Recognition of a YncE family protein by a minibinder

The target is a YncE family protein from Erythrobacteraceae, possibly a single domain of it, and the binder is an 85-residue miniprotein.

Target sequence: MSPDGSQLWVSSNRDNVAYRLDPDTLEVRAEVPTGKVPIRLAMHPGGDYVVSSNYGSGDLTVIDTSTDTVERTIPVSGSSEVAQVTLVFSEDGTRLYAAETATDTIAEVDFASGEVLRRLPTGPGDDGLAVID

Starting binder sequence: ELAEFEADDLRVVVVEEDGKLYVDIYYNGNRVRFQLAPDGDPFNTNININLPDKKDKGYIDVDVYVDDDDDDDDPDVYIEVTYYR

In silico complex, binder last:
């Protein structure tokens, strides 16, 4: 394994998994099960975790990148009818923001505890989750 | 090929072969292929690719999805790229 400071993750809605690829060879290094329809991935700013937003199951799969295993699953929307799609970490990595596009809300999740702290109405009403302060 | 994205060392190509959809990922001179969902179900056809953006100390999120709802020259394939820093 050639450490170059980069990680390559591919989620598959077909397989309900997150694949980790070797960035030098593109060989599948790990296959990590997710919830249903892992439509987005977000990387923790420190690179220690990758989180999938699972459209089909309405939860988040937290993957520990040091072991390439599921650390935990965080319930969020709980339903595919909420259309949970885009996911982004806050700059300091303490919060996750999950877009609930069918209900026009953003779920603010405390990353350490997995608690949904509140739901915010969307401003422009799309996937503008780049950074929320 | 139905759609293509290229930036830096990354190239993502969506192709149809024998009635199936694939995404080919080219990175640093190597290639891997993943099959997209076979049924044209609009929620089964996304692959997300997260790479560190070496230029901006962040990462790149590449979404590949298919919109197959009309009778024209279907399916429509989209690649959306978001840069995080």
């Amino acid at each position: 394994m050639s450490p170059d400071g980069s990680q390559l993750w591919v989620s598959s809605n077909r397989d309900n998994v997150a694949y980790r690829l070797d960035p030098d060879t593109l060989e599948v290094r790990a296959e990590v099960p997710t919830g249903k329809v892992p439509i987005r991935l977000a990387m923790h700013p420190g690179g220690d975790y990758v989180v999938s937003s699972n459209y089909g199951s309405g939860d988040l799969t937290v993957i520990d990148t040091s072991t390439d295993t599921v650390e935990r699953t965080i319930p969020v929307s709980g339903s595919s009818e909420v259309a949970q799609v885009t996911l982004v970490f806050s700059e300091d990595g303490t919060r996750l923001y999950a877009a609930e596009t069918a209900t026009d809300t953003i779920a603010e999740v405390d990353f350490a505890s997995g608690e949904v702290l509140r739901r915010l109405p969307t401003g422009p009403g799309d996937d503008g989750l780049a950074v929320i302060d | 090929e139905l759609a293509e994205f290229e930036a830096d060392d990354l190239r993502v190509v969506v192709v149809e072969e024998d009635g199936k959809l694939y995404v080919d990922i080219y990175y640093n001179g190597n290639r891997v292929r993943f099959q997209l969902a076979p049924d044209g179900d609009p929620f089964n056809t996304n692959i997300n690719i997260n790479l560190p953006d070496k230029k901006d100390k962040g990462y790149i999120d590449v979404d590949v999805y298919v919109d197959d709802d009309d009778d024209d020259d279907d399916p429509d394939v989209y690649i959306e790229v978001t840069y995080y820093r």

The site is made of strands and their neighbouring loops. Binder N48 and N50 pair backbone to backbone with target S11 and W9, while nearby side chains meet the target's hydrophobic L8, V10, L21 and L26 and charged R14 and R40. Every structure and binding effect described here is calculated, and none is measured. Each trial makes replacements in the incumbent, the best binder so far, and is judged against it.

Trial 1 replaces N with Q at position 28, I with F at position 47 and N with D at position 48, for a large predicted loss. In the incumbent, I47 rests against target V10, N48 donates a hydrogen bond to the backbone of target I39, and N28 only grazes target P23. The variant has no reliable model. Phenylalanine may crowd the strand pairing, and aspartate's side chain cannot donate that bond, but the effects cannot be separated.

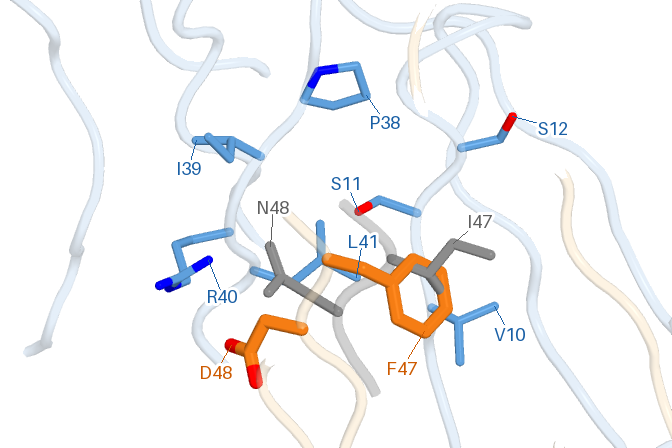
N48D and I47F near target V10, S11, I39 and R40, with old side chains gray, new ones orange and target residues blue. Here and below, any dashes link polar atoms that lie close in one sampled model; the discussion ignores those that don't recur across predictions.

Trial 2 changes F to V at position 34, Q to Y at position 35 and F to Y at position 43. It is predicted to impair binding severely, and the binder cannot be placed with confidence. F34 had covered target V10, Y19 and L21, Q35 had hydrogen-bonded to target R14, and F43 had met target Y55. Valine may leave the hydrophobic patch underfilled, though any of the replacements could contribute.

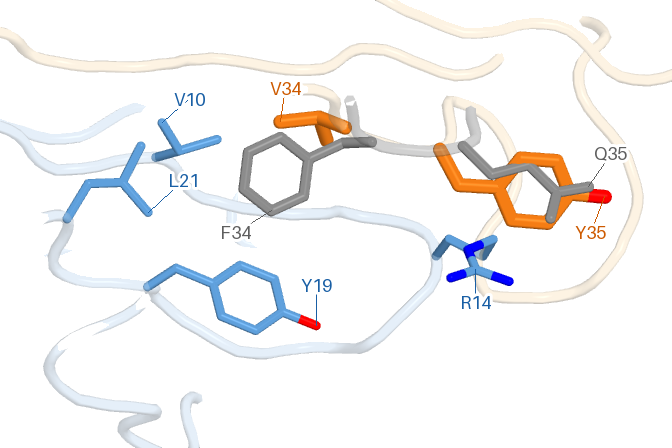
F34V and Q35Y, laid onto the earlier pose, with target V10, R14, Y19 and L21.

In trial 3, L to G at position 51 brings a large predicted loss, with no dependable bound structure. The leucine had lain against target L8. Glycine removes that hydrophobic side chain and probably loosens the pairing strand.

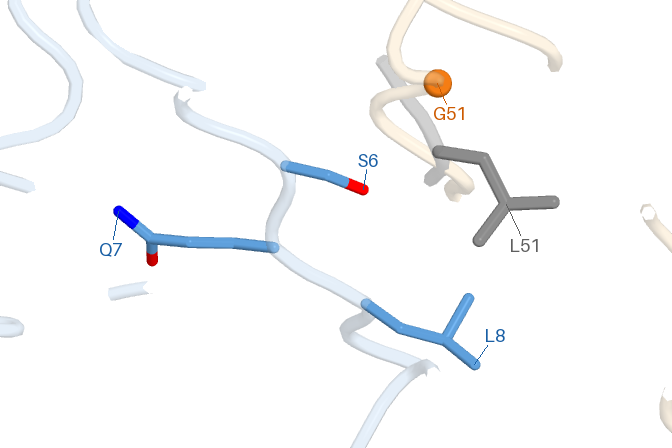
L51G with target S6, Q7 and L8.

Trial 4 combines Y to F at position 26, N to I at position 46 and N to A at position 48, leaving predicted binding about the same. Position 26 stays out of the interface, and binder I46 settles against target I39. A48 loses the side-chain hydrogen bond but keeps the backbone pairing with target S11 and the contact with R40. The amide is therefore dispensable here, though the isoleucine may be compensating.

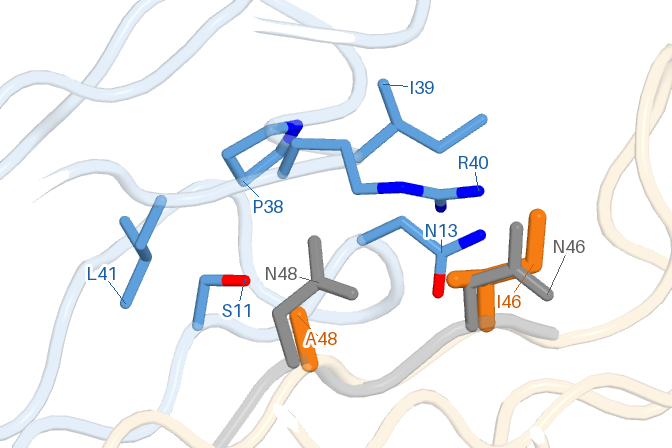
N48A and N46I with target S11, N13, I39 and R40.

Trial 5, L to Q at position 51, is predicted to impair binding, and its placement is uncertain. Glutamine is near leucine in size but polar, so the contact with target L8 seems to need hydrophobic character as well as volume.

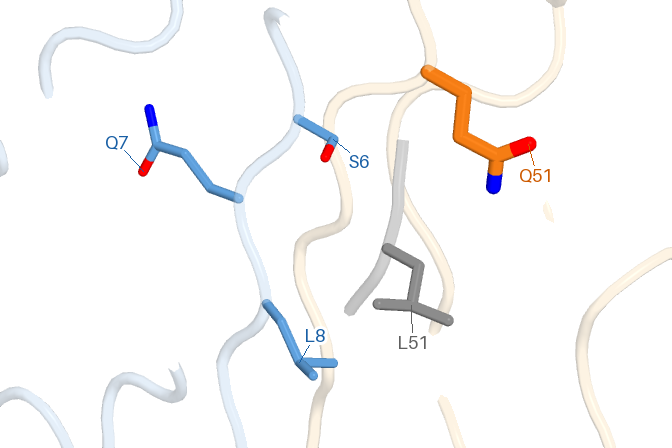
L51Q, laid onto the earlier pose, with target S6, Q7 and L8.

Trial 6 pairs Y to W at position 59 with Y to H at position 84, for little predicted change. Tryptophan retains the contact with target M43 and reaches Q7, while histidine gives up target V88. Binder F43 also picks up target I39 and V85. These changes may offset one another.

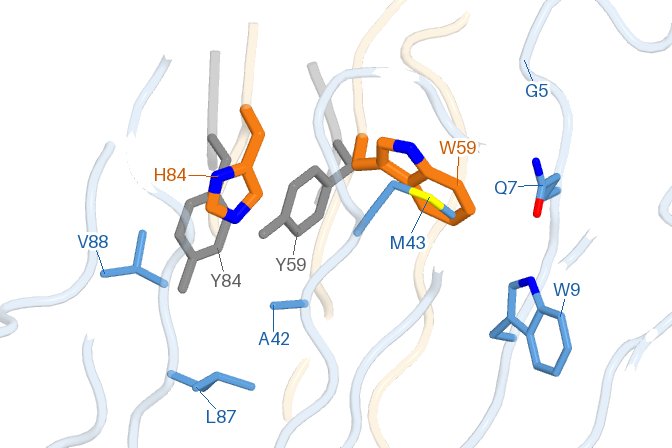
Y59W and Y84H with target Q7, M43 and V88.

With R to V at position 31, trial 7 leaves predicted binding essentially level. Both side chains merely brush target L26, which may explain why the charge matters little.

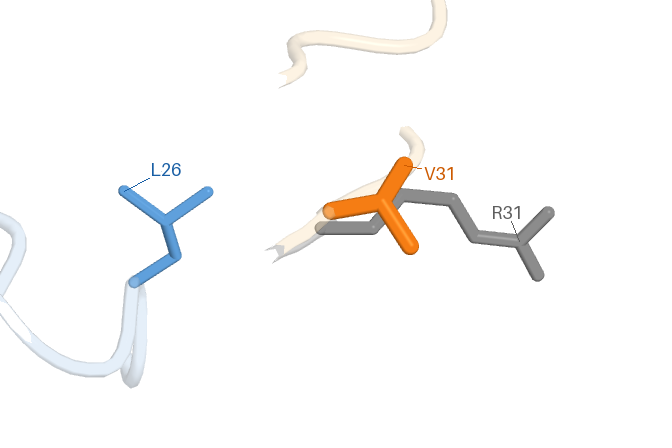
R31V with target L26.

Trial 8 tries Y to I at position 27, with no clear predicted effect. Isoleucine keeps the tyrosine's contact with target L26 but loses P23. Elsewhere, binder N48 gains a hydrogen bond to the backbone of target L41, and binder P52 slips from target S6. The aromatic ring appears unnecessary.

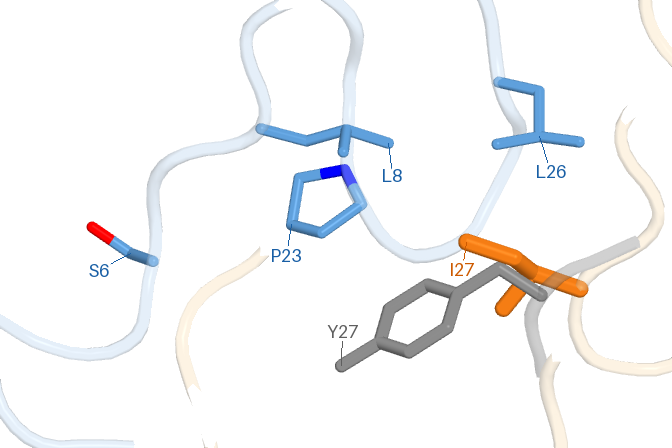
Y27I with target P23 and L26.

Trial 9 changes V to L at position 32, and the predicted loss is large. Valine had sat against target L26, and the variant yields no trustworthy complex. Since both residues are hydrophobic, shape is the likelier cause: leucine is longer and lacks the beta branching that suits a strand.

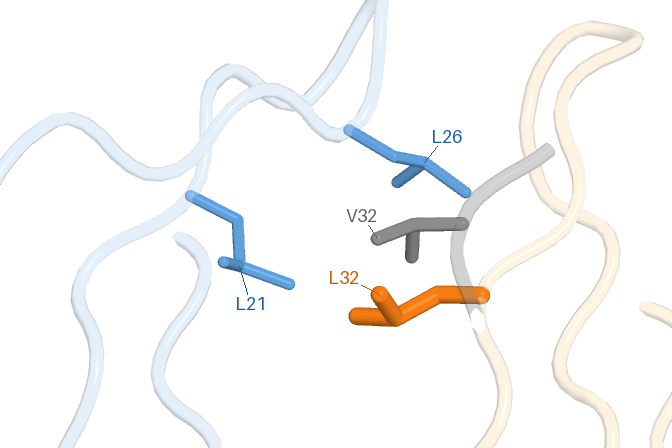
V32L with target L21 and L26.

Trial 10, Y to R at position 27, is predicted to improve binding and supplies the new incumbent. Arginine keeps the contact with target L26 and hydrogen-bonds to the backbone of P23, where tyrosine had only rested against that residue. Binder I25 now meets target L26, and binder N28 and N48 bond to the backbones of target D24 and L41. Since isoleucine gave no benefit, the long reach and polar tip of arginine probably matter.

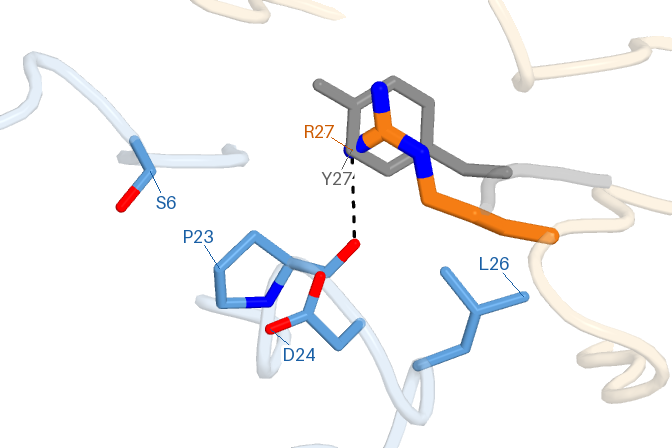
Y27R with target P23, D24 and L26.

In trial 11, E to D at position 80 makes little difference to predicted binding. The shorter acid drops a contact with target R40 that was already marginal, and binder N48 loses its packing against target L41.

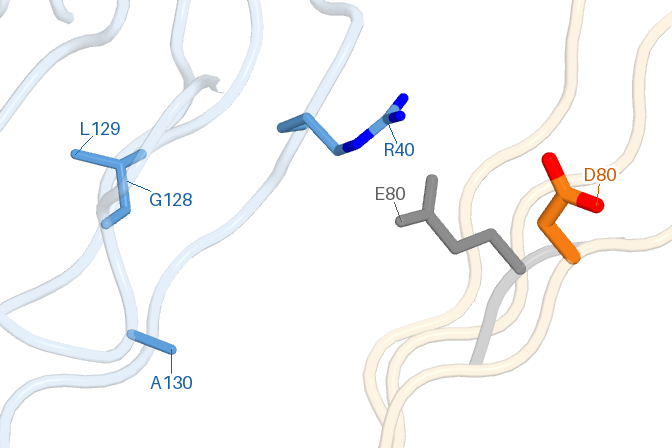
E80D with target R40.

Trial 12 replaces P with W at position 52, for a predicted gain that is carried forward. Proline had touched target G5, S6 and Q7, but it has no backbone NH to donate. Tryptophan extends the backbone pairing to target Q7 and spreads over M43, G46 and G47, where the glycines leave room for a flat ring. Either feature could help. Among smaller shifts, binder K54 reaches target G5 and binder I25 leaves target L26.

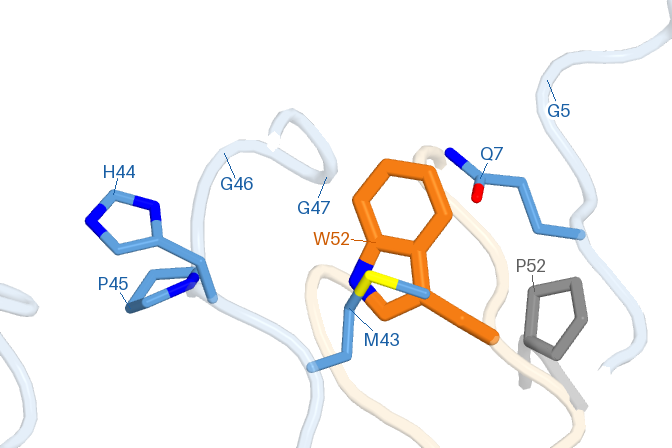
P52W with target Q7, M43, G46 and G47.

Trial 13 changes Q to L at position 35, T to A at position 45 and R to N at position 85. The set is predicted to improve binding and becomes the incumbent. Leucine gives up glutamine's hydrogen bond to target R14, and binder P38 takes over from A37 against that arginine. Position 45 still only skims target N13, and position 85 stays clear of the target. The contacts do not explain the gain.

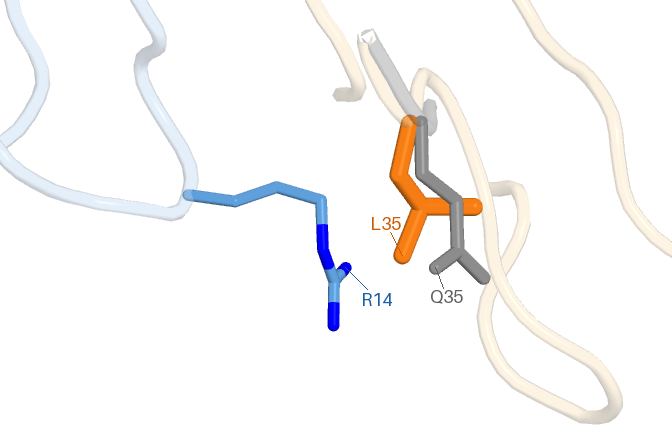
Q35L with target R14.

Trial 14, D to G at position 9 with L to M at position 36, is predicted to impair binding greatly and gives no credible docking arrangement. Binder D9 had no lasting contact with the target, and L36 only a faint one with target R14. Disturbance of the binder's own fold is possible, but the contacts offer no explanation.

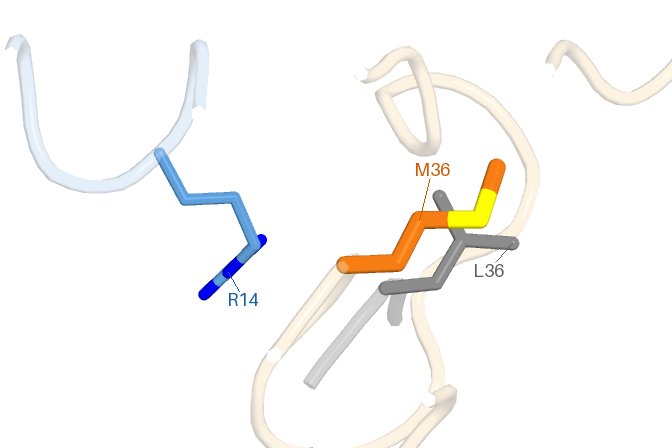
L36M, laid onto the earlier pose, with target R14.

Trial 15 makes W to Q at position 52 and E to F at position 80, and the result is a predicted loss. Glutamine preserves the pairing with target Q7 and the contact with M43, but no longer covers G46 and G47. Phenylalanine removes the salt bridge that E80 forms with target R40 in this incumbent. A new bond from binder K54 to target S6 does not make up the difference, and either replacement could be responsible.

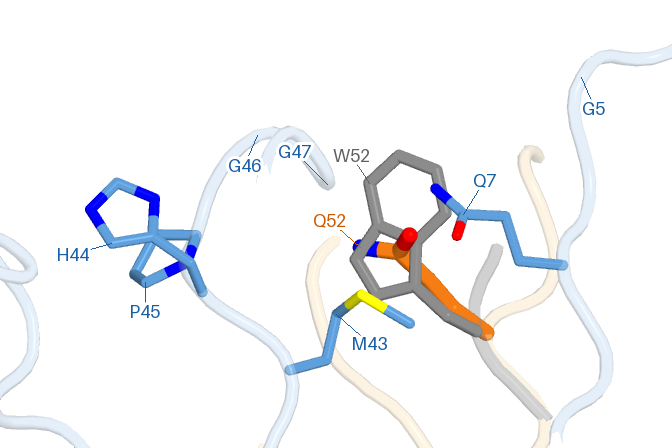
W52Q with target Q7, M43, G46 and G47.

Trial 16 joins E to S at position 1 with N to L at position 50. A predicted gain follows, and both are kept. Leucine maintains the pairing with target W9 and trades a hydrogen bond to the backbone of L41 for broader nonpolar contact with L41, A42 and M43. Position 1 remains away from the target, so leucine is the more plausible cause, although it is not tested alone.

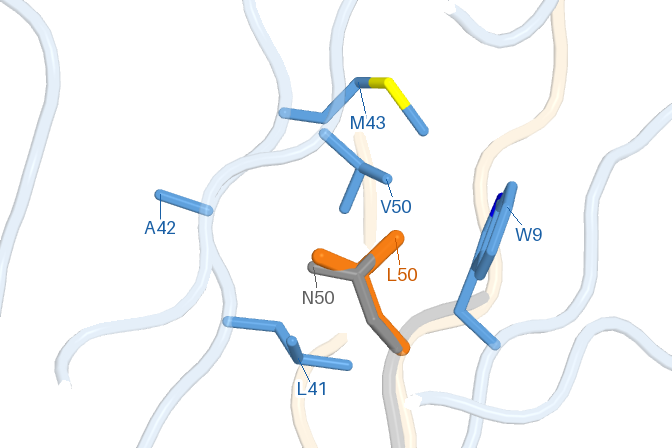
N50L with target W9, L41, A42 and M43.

In trial 17, L to F at position 51 leaves predicted binding roughly unchanged. Phenylalanine keeps the contact with target L8 and adds S6. Together with the glycine and glutamine results, this suggests that the position needs a sizeable hydrophobic group, whether aliphatic or aromatic.

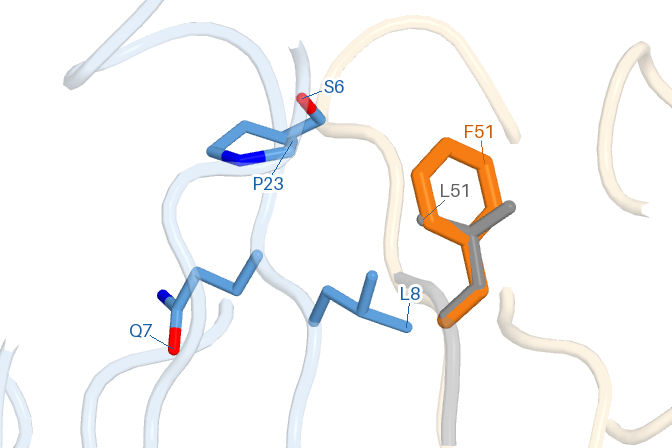
L51F with target S6 and L8.

The best design overall is the incumbent from trial 16, with a confidently modelled interface and a large predicted gain over the start. It carries S1, R27, L35, A45, L50, W52 and N85.

Final binder sequence: SLAEFEADDLRVVVVEEDGKLYVDIYRNGNRVRFLLAPDGDPFNANINILLWDKKDKGYIDVDVYVDDDDDDDDPDVYIEVTYYN

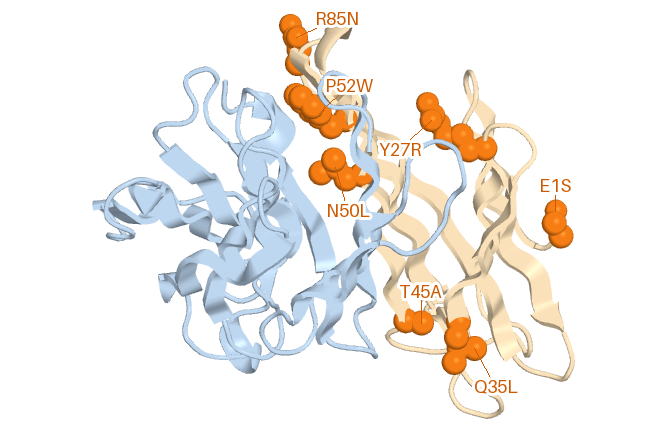
The final complex, with the target pale blue, the binder pale orange and side chains that differ from the start as orange spheres.

The predictions favor a binder whose positions 46, 48, 50 and 52 pair their backbone with target N13, S11, W9 and Q7. Along that strand they favor leucine or phenylalanine at 51 against target L8, leucine at 50 over target L41 to M43, and tryptophan at 52 over the target's glycine loop. Beside it, the preferred design keeps valine at 32 against target L26 and phenylalanine at 34 over target V10, Y19 and L21. Polar groups complete the interface: binder R27 bonds to the backbone of target P23 and forms a salt bridge with D24, binder D41 pairs with target R14, and binder D63 and E80 pair with target R40, although these acids are not individually shown to be essential. The predictions argue against glycine or glutamine at 51, leucine at 32 and proline at 52. Less certainly, because those replacements come in groups, they discourage shrinking position 34, enlarging position 47 or placing an acid at 48.